The starting design was a 115-residue nanobody set against a YqcC family protein from Shewanella. Its CDR2 loop met a largely greasy patch of the target, while CDR1 and CDR3 lay against proline-rich stretches nearby.

Target: MPYTSVLLLLNELEHALHRAGLWHSVAPKPQALASTAPFCCDTMSFDAWLQFIFLPRFTALLESGQPLPAMALAPMAEHVWGQQVEFAELISVITRLDDAVNAA

Starting nanobody: QVQLVESGGGLVQAGGSLRLSCAASGFTHTGSYDAWYRQAPGKEREWVAAIETVFGEMKYADSVKGRFTISRDNAKNTVYLQMNSLKPEDTAVYYCYVWYYDEYWGQGTQVTVSA

Predicted complex (target, then binder):
């Protein structure tokens, strides 16, 4: 399993989003997915982007066995949550995920 | 402190080509969101093309698909916009945009396409 540690971190990210109260019950409208902004930030929250776009697409990428891209989620996580101590664990998980992906 | 230096603009006849460059400094290369916008006189700034950092997907406005190509040289921290088959309606100031902890804009480079 060439990406086991990354898969575990994706699972940890999902759990961290739940613990932070940031897991959504309703998906964004299809039009929101057509955003041209970074992380669709003009049409959805970063946590919604993580849940509905990043997690499904990145899991599929890992399962395909294709080489992983360079990844930088932590800059956005710091931007949206960096001044709020209650999200420090979530930022930590995202930072570790970036590191694991970029080391693979 | 991120700095963006744009180059490659100028005057070109319709049907011609130009290559814009945007060299970034002041951030760690692990990927960023990189884009080009343009603004013609009297018009709103419009998005032209982007490279999404996580999946590396290149996206283009409908008005430039098939004519413009965005690319990135990660070793040089530079984003390019290759503009082919230029039309007078492509005349605008072109702005480099980078997202890395915050948004950053270049000062713009003029592209003028004569008939």
């Amino acid at each position: 399993m060439p990406y086991t540690s990354v898969l575990l971190l994706l699972n940890e990210l999902e759990h961290a989003l739940h613990r932070a109260g940031l897991w959504h019950s309703v998906a964004p409208k299809p039009q929101a997915l057509a955003s041209t902004a970074p992380f669709c930030c003009d049409t959805m929250s970063f946590d919604a982007w993580l849940q509905f776009i990043f997690l499904p697409r990145f899991t599929a990428l890992l399962e395909s066995g294709q080489p992983l891209p360079a990844m930088a989620l932590a800059p956005m996580a710091e931007h949206v949550w960096g001044q709020q101590v209650e999200f420090a664990e979530l930022i930590s998980v995202i930072t570790r995920l970036d590191d694991a992906v970029n080391a693979a | 402190q991120v700095q963006l230096v744009e180059s490659g603009g100028g005057l070109v006849q319709a049907g011609g080509s130009l290559r814009l460059s945007c060299a970034a400094s002041g951030f760690t290369h692990t990927g960023s969101y990189d884009a080009w916008y343009r603004q013609a006189p009297g018009k709103e700034r419009e998005w032209v093309a982007a490279i999404e950092t996580v999946f590396g997907e290149m996206k283009y406005a409908d008005s430039v698909k098939g004519r413009f190509t965005i690319s990135r040289d990660n070793a040089k921290n530079t984003v390019y916009l290759q503009m082919n088959s230029l039309k007078p309606e492509d005349t605008a100031v072109y702005y480099c945009y980078v997202w890395y902890y915050d948004e950053y804009w270049g000062q713009g480079t003029q592209v003028t396409v004569s008939a």

Numbering is sequential along each chain, not by an antibody scheme. Every structure and effect on binding here was computed, not measured.

In CDR1, the binder's Y33 hydrogen-bonded to the backbone of target T36. In CDR2, V54 and F55 sat against target F54 and F58, and E57 formed a salt bridge with target R57. CDR3 contributed the aromatic run W99, Y100 and Y101. Each candidate below made swaps in the nanobody and was compared with the working design, the best so far.

The first candidate combined F55Q and Y97M. F55 had rested against target F54, R57 and F58, while Y97 grazed target P38. According to the model, the pair sharply weakened binding, and no reliable pose emerged. Putting a polar amide where a ring had met other rings was the likelier cause.

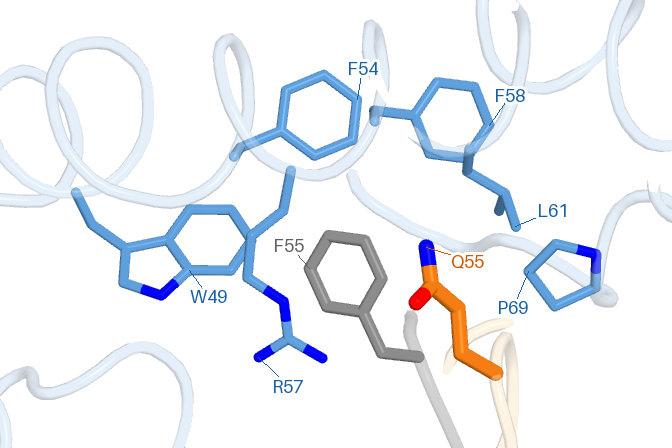
F55Q overlaid on the earlier pose near target F54, R57 and F58, with the old side chain gray, the new one orange and target residues blue. Each close-up shows one of several predicted models, with close polar atoms joined by dashes; the text counts only contacts that most of the models share.

Next came T30I, at a residue that brushed target A70 and A72, with F55R at the same aromatic contact. This variant was dropped, as it was predicted to bind far worse. It could not be placed with confidence, perhaps because arginine brought positive charge to a greasy patch beside target R57.

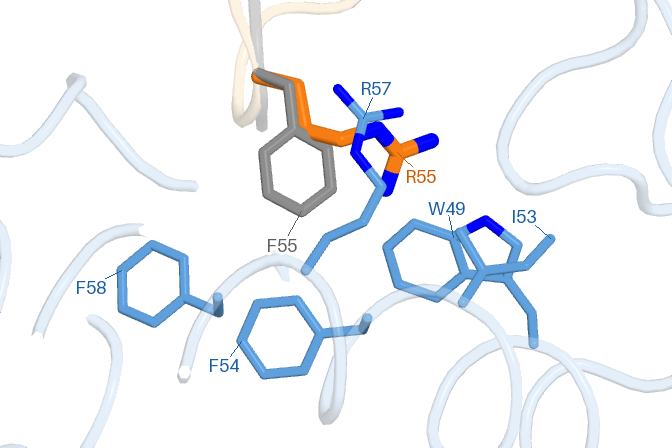
F55R overlaid on the earlier pose near target F54, R57 and F58.

T30A was then paired with W99H, replacing a tryptophan that spanned target P38, F39, M76 and H79. On its own showing, this candidate was expected to bind less tightly. A30 only skimmed A70, and H99 kept P38 and F39 but lost M76 and H79. The smaller ring probably could not bridge both stretches.

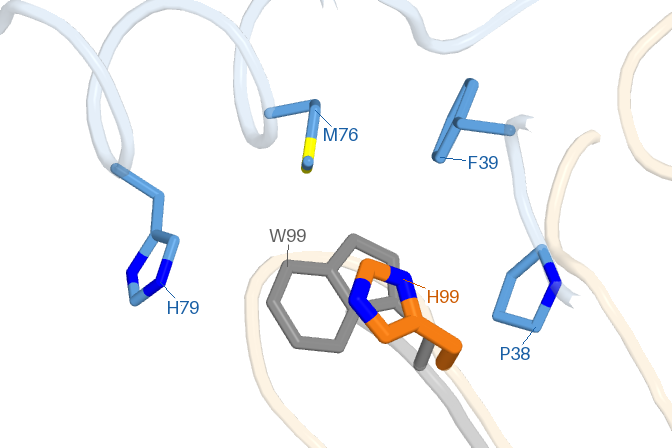
W99H with target P38, F39, M76 and H79.

Y33F and Y97T altered two tyrosines near target P38, of which Y33 also touched A37 and bonded to T36. With both made, predicted recognition deteriorated badly, leaving no dependable pose. Phenylalanine lacks tyrosine's hydroxyl, so a lost hydrogen bond was a plausible reason.

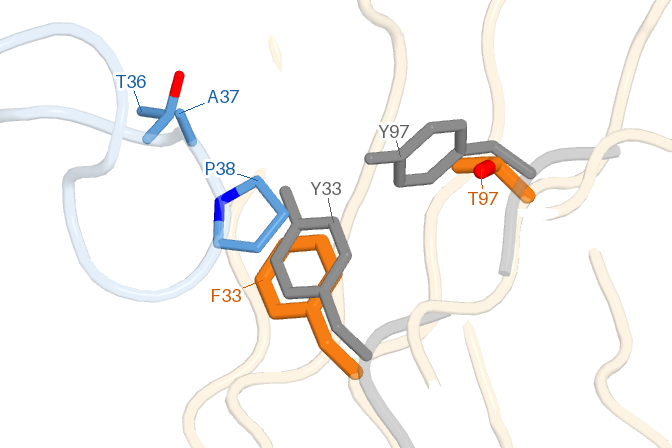
Y33F and Y97T with target T36, A37 and P38.

Y33A, F55D and Y101H replaced the T36 partner, the ring against target F54 and F58, and a tyrosine lying on target P75 and E78. As for binding, the prediction was far looser, with no trustworthy pose. Three aromatic contacts changed at once, so blame could not be assigned.

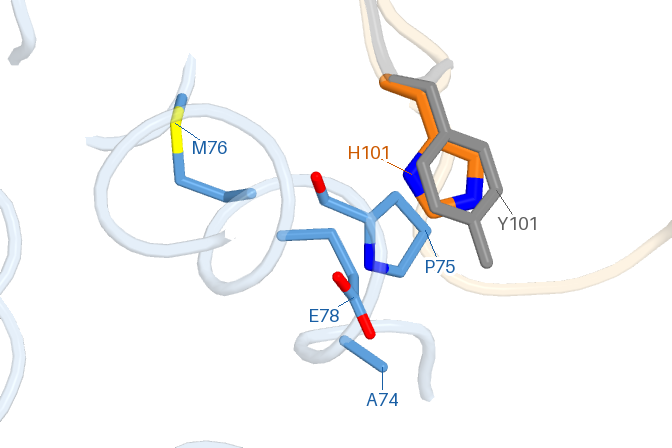
Y101H overlaid on the earlier pose near target P75 and E78.

T53F and F55W enlarged two CDR2 residues, which had touched target F39 and the F54, R57 and F58 cluster respectively. The model indicated decreased binding. Yet the binder's F53 added target A72 and L73, and W55 added target W49 and I53. Extra contacts did not explain the loss, though crowding might.

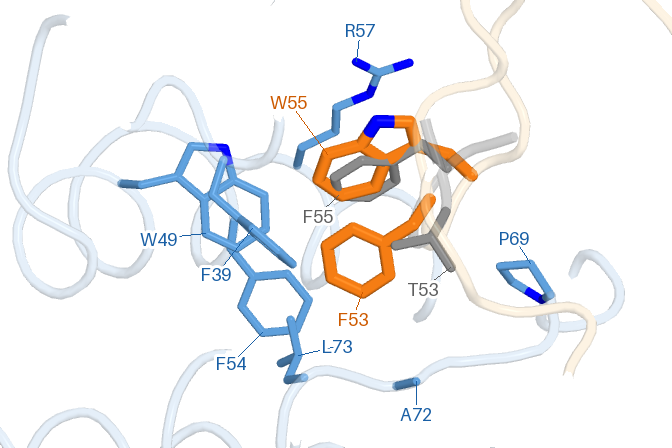
T53F and F55W with target F39, W49, F54, R57, A72 and L73.

E52Q and Y97W changed residues that only just reached target R57 and P38, respectively. The pair was discarded, with much poorer predicted binding and no credible pose. Such light contacts explained little, although removing a negative charge near R57 or adding bulk at 97 could have mattered.

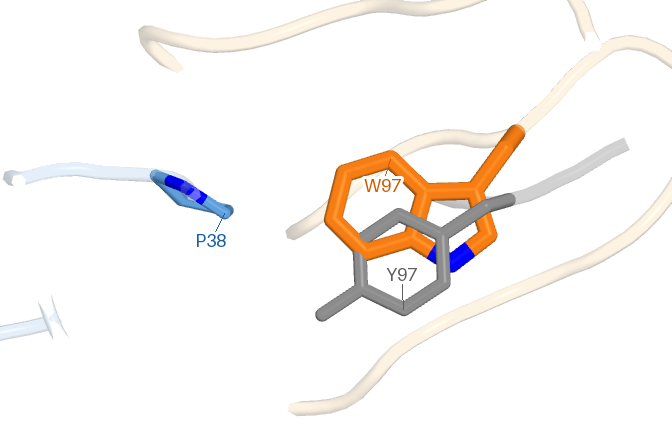
Y97W beside target P38.

V54L lengthened a valine nestled among target F54, F58, M71 and L73, while Y101R replaced the ring on target P75 and E78. Taken together, they were expected to loosen binding. L54 gained target W49 but lost F58, and R101 held only P75, with no salt bridge to E78. Either swap may have spoiled a close fit.

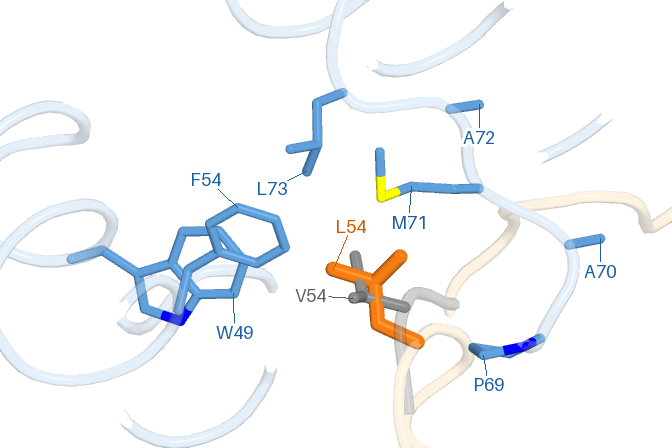
V54L with target W49, F54, M71 and L73.

Y33D replaced the tyrosine on target T36, A37 and P38, and Y100W enlarged the one on target P75. With these swaps, modelled recognition fell steeply, and the pose became uncertain. A short, charged aspartate seemed a poor substitute for a ring lying on alanine and proline.

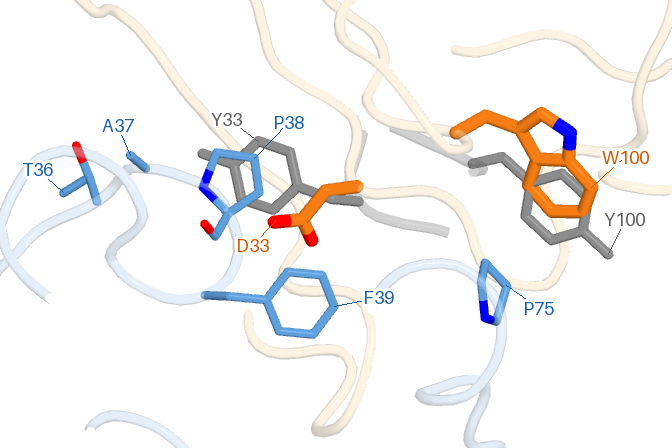
Y33D and Y100W with target T36, A37, P38 and P75.

T53P changed the residue against target F39, and M58T changed one with no lasting target contact. Here the predicted binding was far tighter, and this became the working design. P53 still touched F39, T58 stayed clear, and the binder's K59 gained a hydrogen bond to the backbone of target L33. Proline may have stiffened CDR2 in a useful shape, but the swaps were not tested separately.

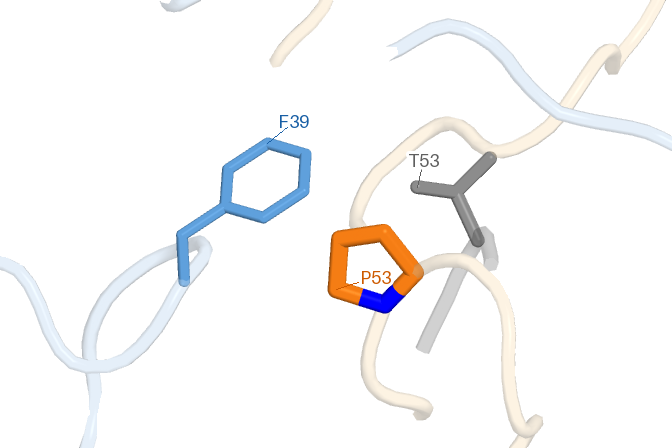
T53P beside target F39.

P53V and Y101L followed, at the contacts with target F39 and with P75 and E78. In the model, binding decreased greatly. V53 kept F39, while L101 kept P75 but traded E78 for M76 and H79. The K59 bond to L33 vanished, and W99 lost target P75 and H79, suggesting that both loops had shifted.

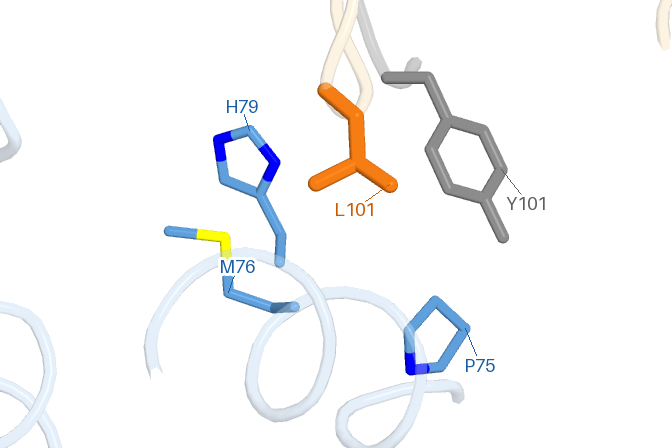
Y101L with target P75, M76 and H79, the old binder overlaid on the new pose.

T30A returned, trimming a residue that skimmed target A70, M71 and A72, alongside E57D, which shortened the partner of target R57. This variant was a keeper, predicted to bind better, and became the working design. D57 preserved the salt bridge and A30 grazed only A70, while Y33 gained contact with T36 and W99 lost P75. The shorter acid may have held the bridge with less flexibility, though the contacts gave no clear answer.

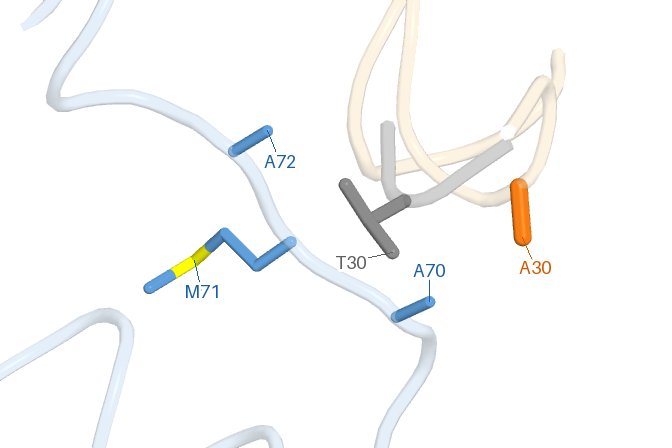
T30A with target A70, M71 and A72.

P53V was next combined with W99L, replacing the proline on target F39 and the tryptophan then on target P38, M76 and H79. This candidate was expected to bind much less tightly. V53 made no stable contact and L99 reached only P38, again suggesting that a smaller residue at 99 could not span the site.

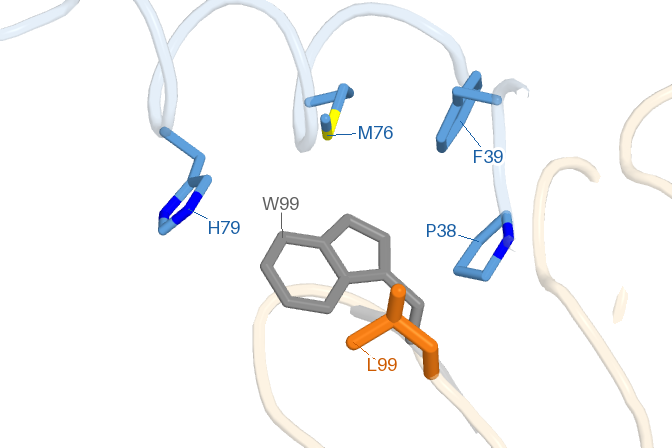
W99L with target P38, F39, M76 and H79.

P53G and W99H changed those same two contacts, joined by D102G at a position with no regular target partner. With all three, computed recognition worsened markedly. G53 left F39, H99 held only P38, and the K59 bond to L33 disappeared. Y100 gained a hydrogen bond to the backbone of target A72, but that apparently could not offset a smaller ring and potentially floppier loops.

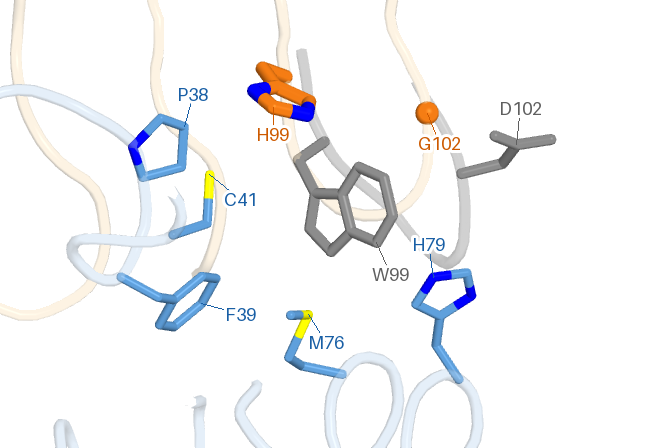
W99H and D102G with target P38, F39, M76 and H79.

P53G was also tried with V54I, enlarging the valine then touching target F54, F58 and M71. The predicted result was far looser binding. I54 kept those partners and added L73, while G53 lost F39 and merely brushed A70. Losing the proline's rigidity and contact was the more likely cost.

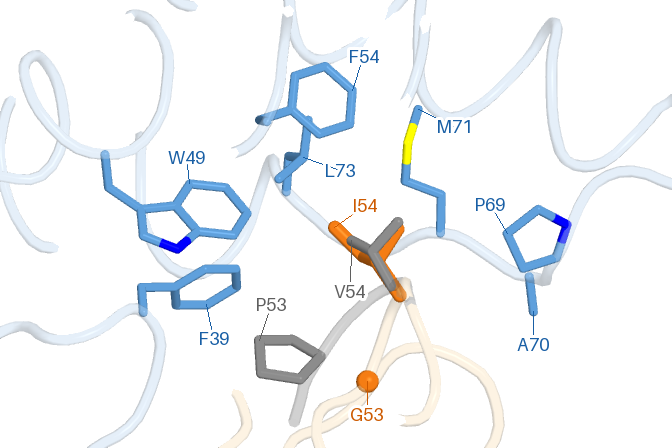
P53G and V54I with target F39, F54, A70, M71 and L73.

H29I, G31K and Y101W came together. H29 had no persistent contact, G31 skimmed target A70, M71 and A72, and Y101 lay on target P75 and E78. According to the model, binding increased, making this the working design. I29 stayed clear, K31 settled against A70, M71 and A72, and W101 added A74. W99 regained P75, although K59 lost a backbone bond to target S35 and Y33 eased off T36. Lysine's long hydrocarbon stem and tryptophan's broad ring may both have covered more surface.

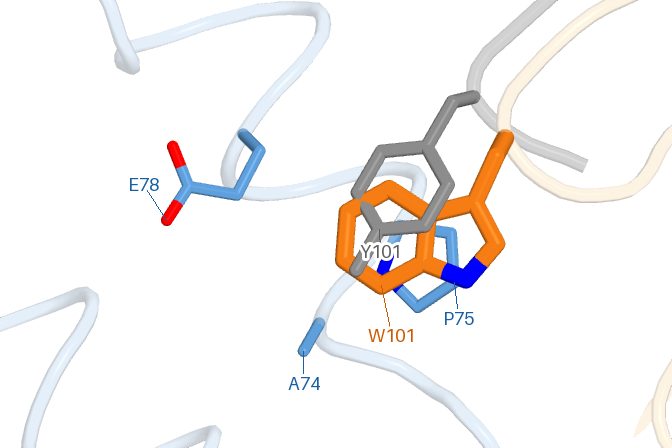
Y101W with target A74, P75 and E78.

Y33F and F55W made conservative changes at the T36 hydrogen bond and the target's aromatic patch. This pair was dropped, with far worse predicted binding. F33 still touched A37 and P38 but lost the bond, while W55 kept the old partners. K31 lost target M71 and V54 lost target F54, though K59 regained its bond to S35. Both the missing hydroxyl and the bulkier ring may have contributed.

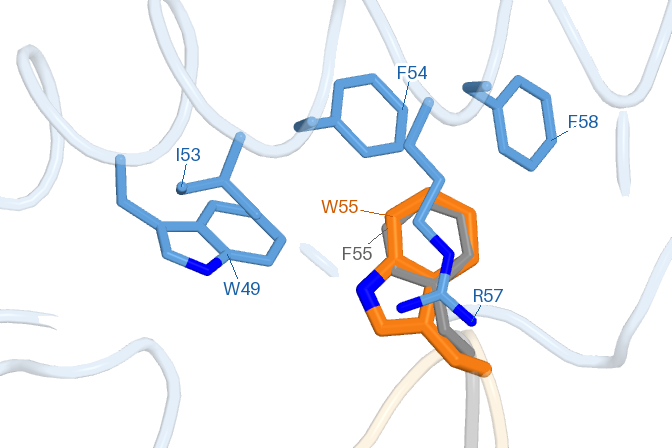
F55W with target F54, R57 and F58.

F55S and Y100D replaced the rings against that aromatic patch and target P75. This candidate was expected to bind much more weakly, and it yielded no convincing pose. Small polar side chains probably left both nonpolar surfaces poorly covered.

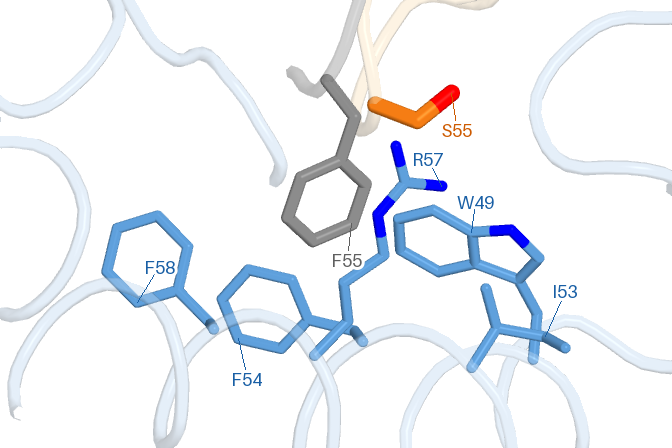
F55S overlaid on the earlier pose near target F54, R57 and F58.

The best design overall carried H29I, T30A, G31K, T53P, E57D, M58T and Y101W. It had a confidently modelled interface and was predicted to bind far better than the start.

Final nanobody: QVQLVESGGGLVQAGGSLRLSCAASGFTIAKSYDAWYRQAPGKEREWVAAIEPVFGDTKYADSVKGRFTISRDNAKNTVYLQMNSLKPEDTAVYYCYVWYWDEYWGQGTQVTVSA

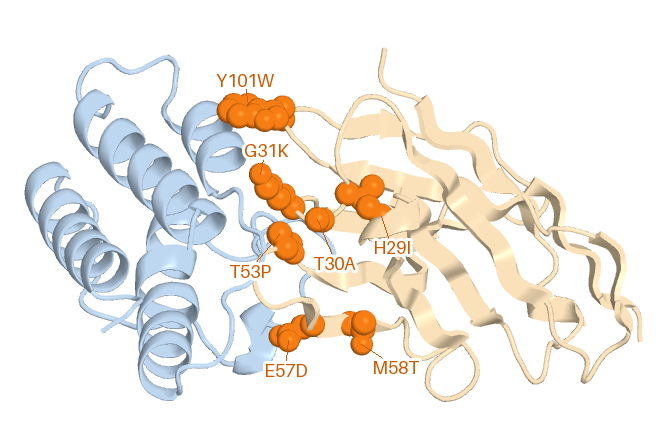
The final complex, with the target pale blue, the binder pale orange and side chains that differ from the start as orange spheres.

For this target, the predictions favor a binder that covers its nonpolar surfaces with well-fitted rings and adds a few polar anchors. Position 33 suits tyrosine, which both lies on target A37 and P38 and bonds to the T36 backbone. CDR2 suits proline at 53 against target F39, compact valine at 54, and phenylalanine at 55 against target F54 and F58. An acid at 57 pairs with target R57, and K59 reaches the backbone of target L33. In CDR3, W99 bridges target P38 to M76 and H79, with Y100 and W101 covering the surface around target P75. A long side chain at 31 can lie along target A70, M71 and A72.

The predictions disfavor polar or charged residues at 55, extra bulk at 53 to 55, smaller residues at 99, and replacing P53, Y33 or Y97. Because swaps always came in groups, these preferences are inferences from recurring patterns, and more contacts did not always mean better predicted binding.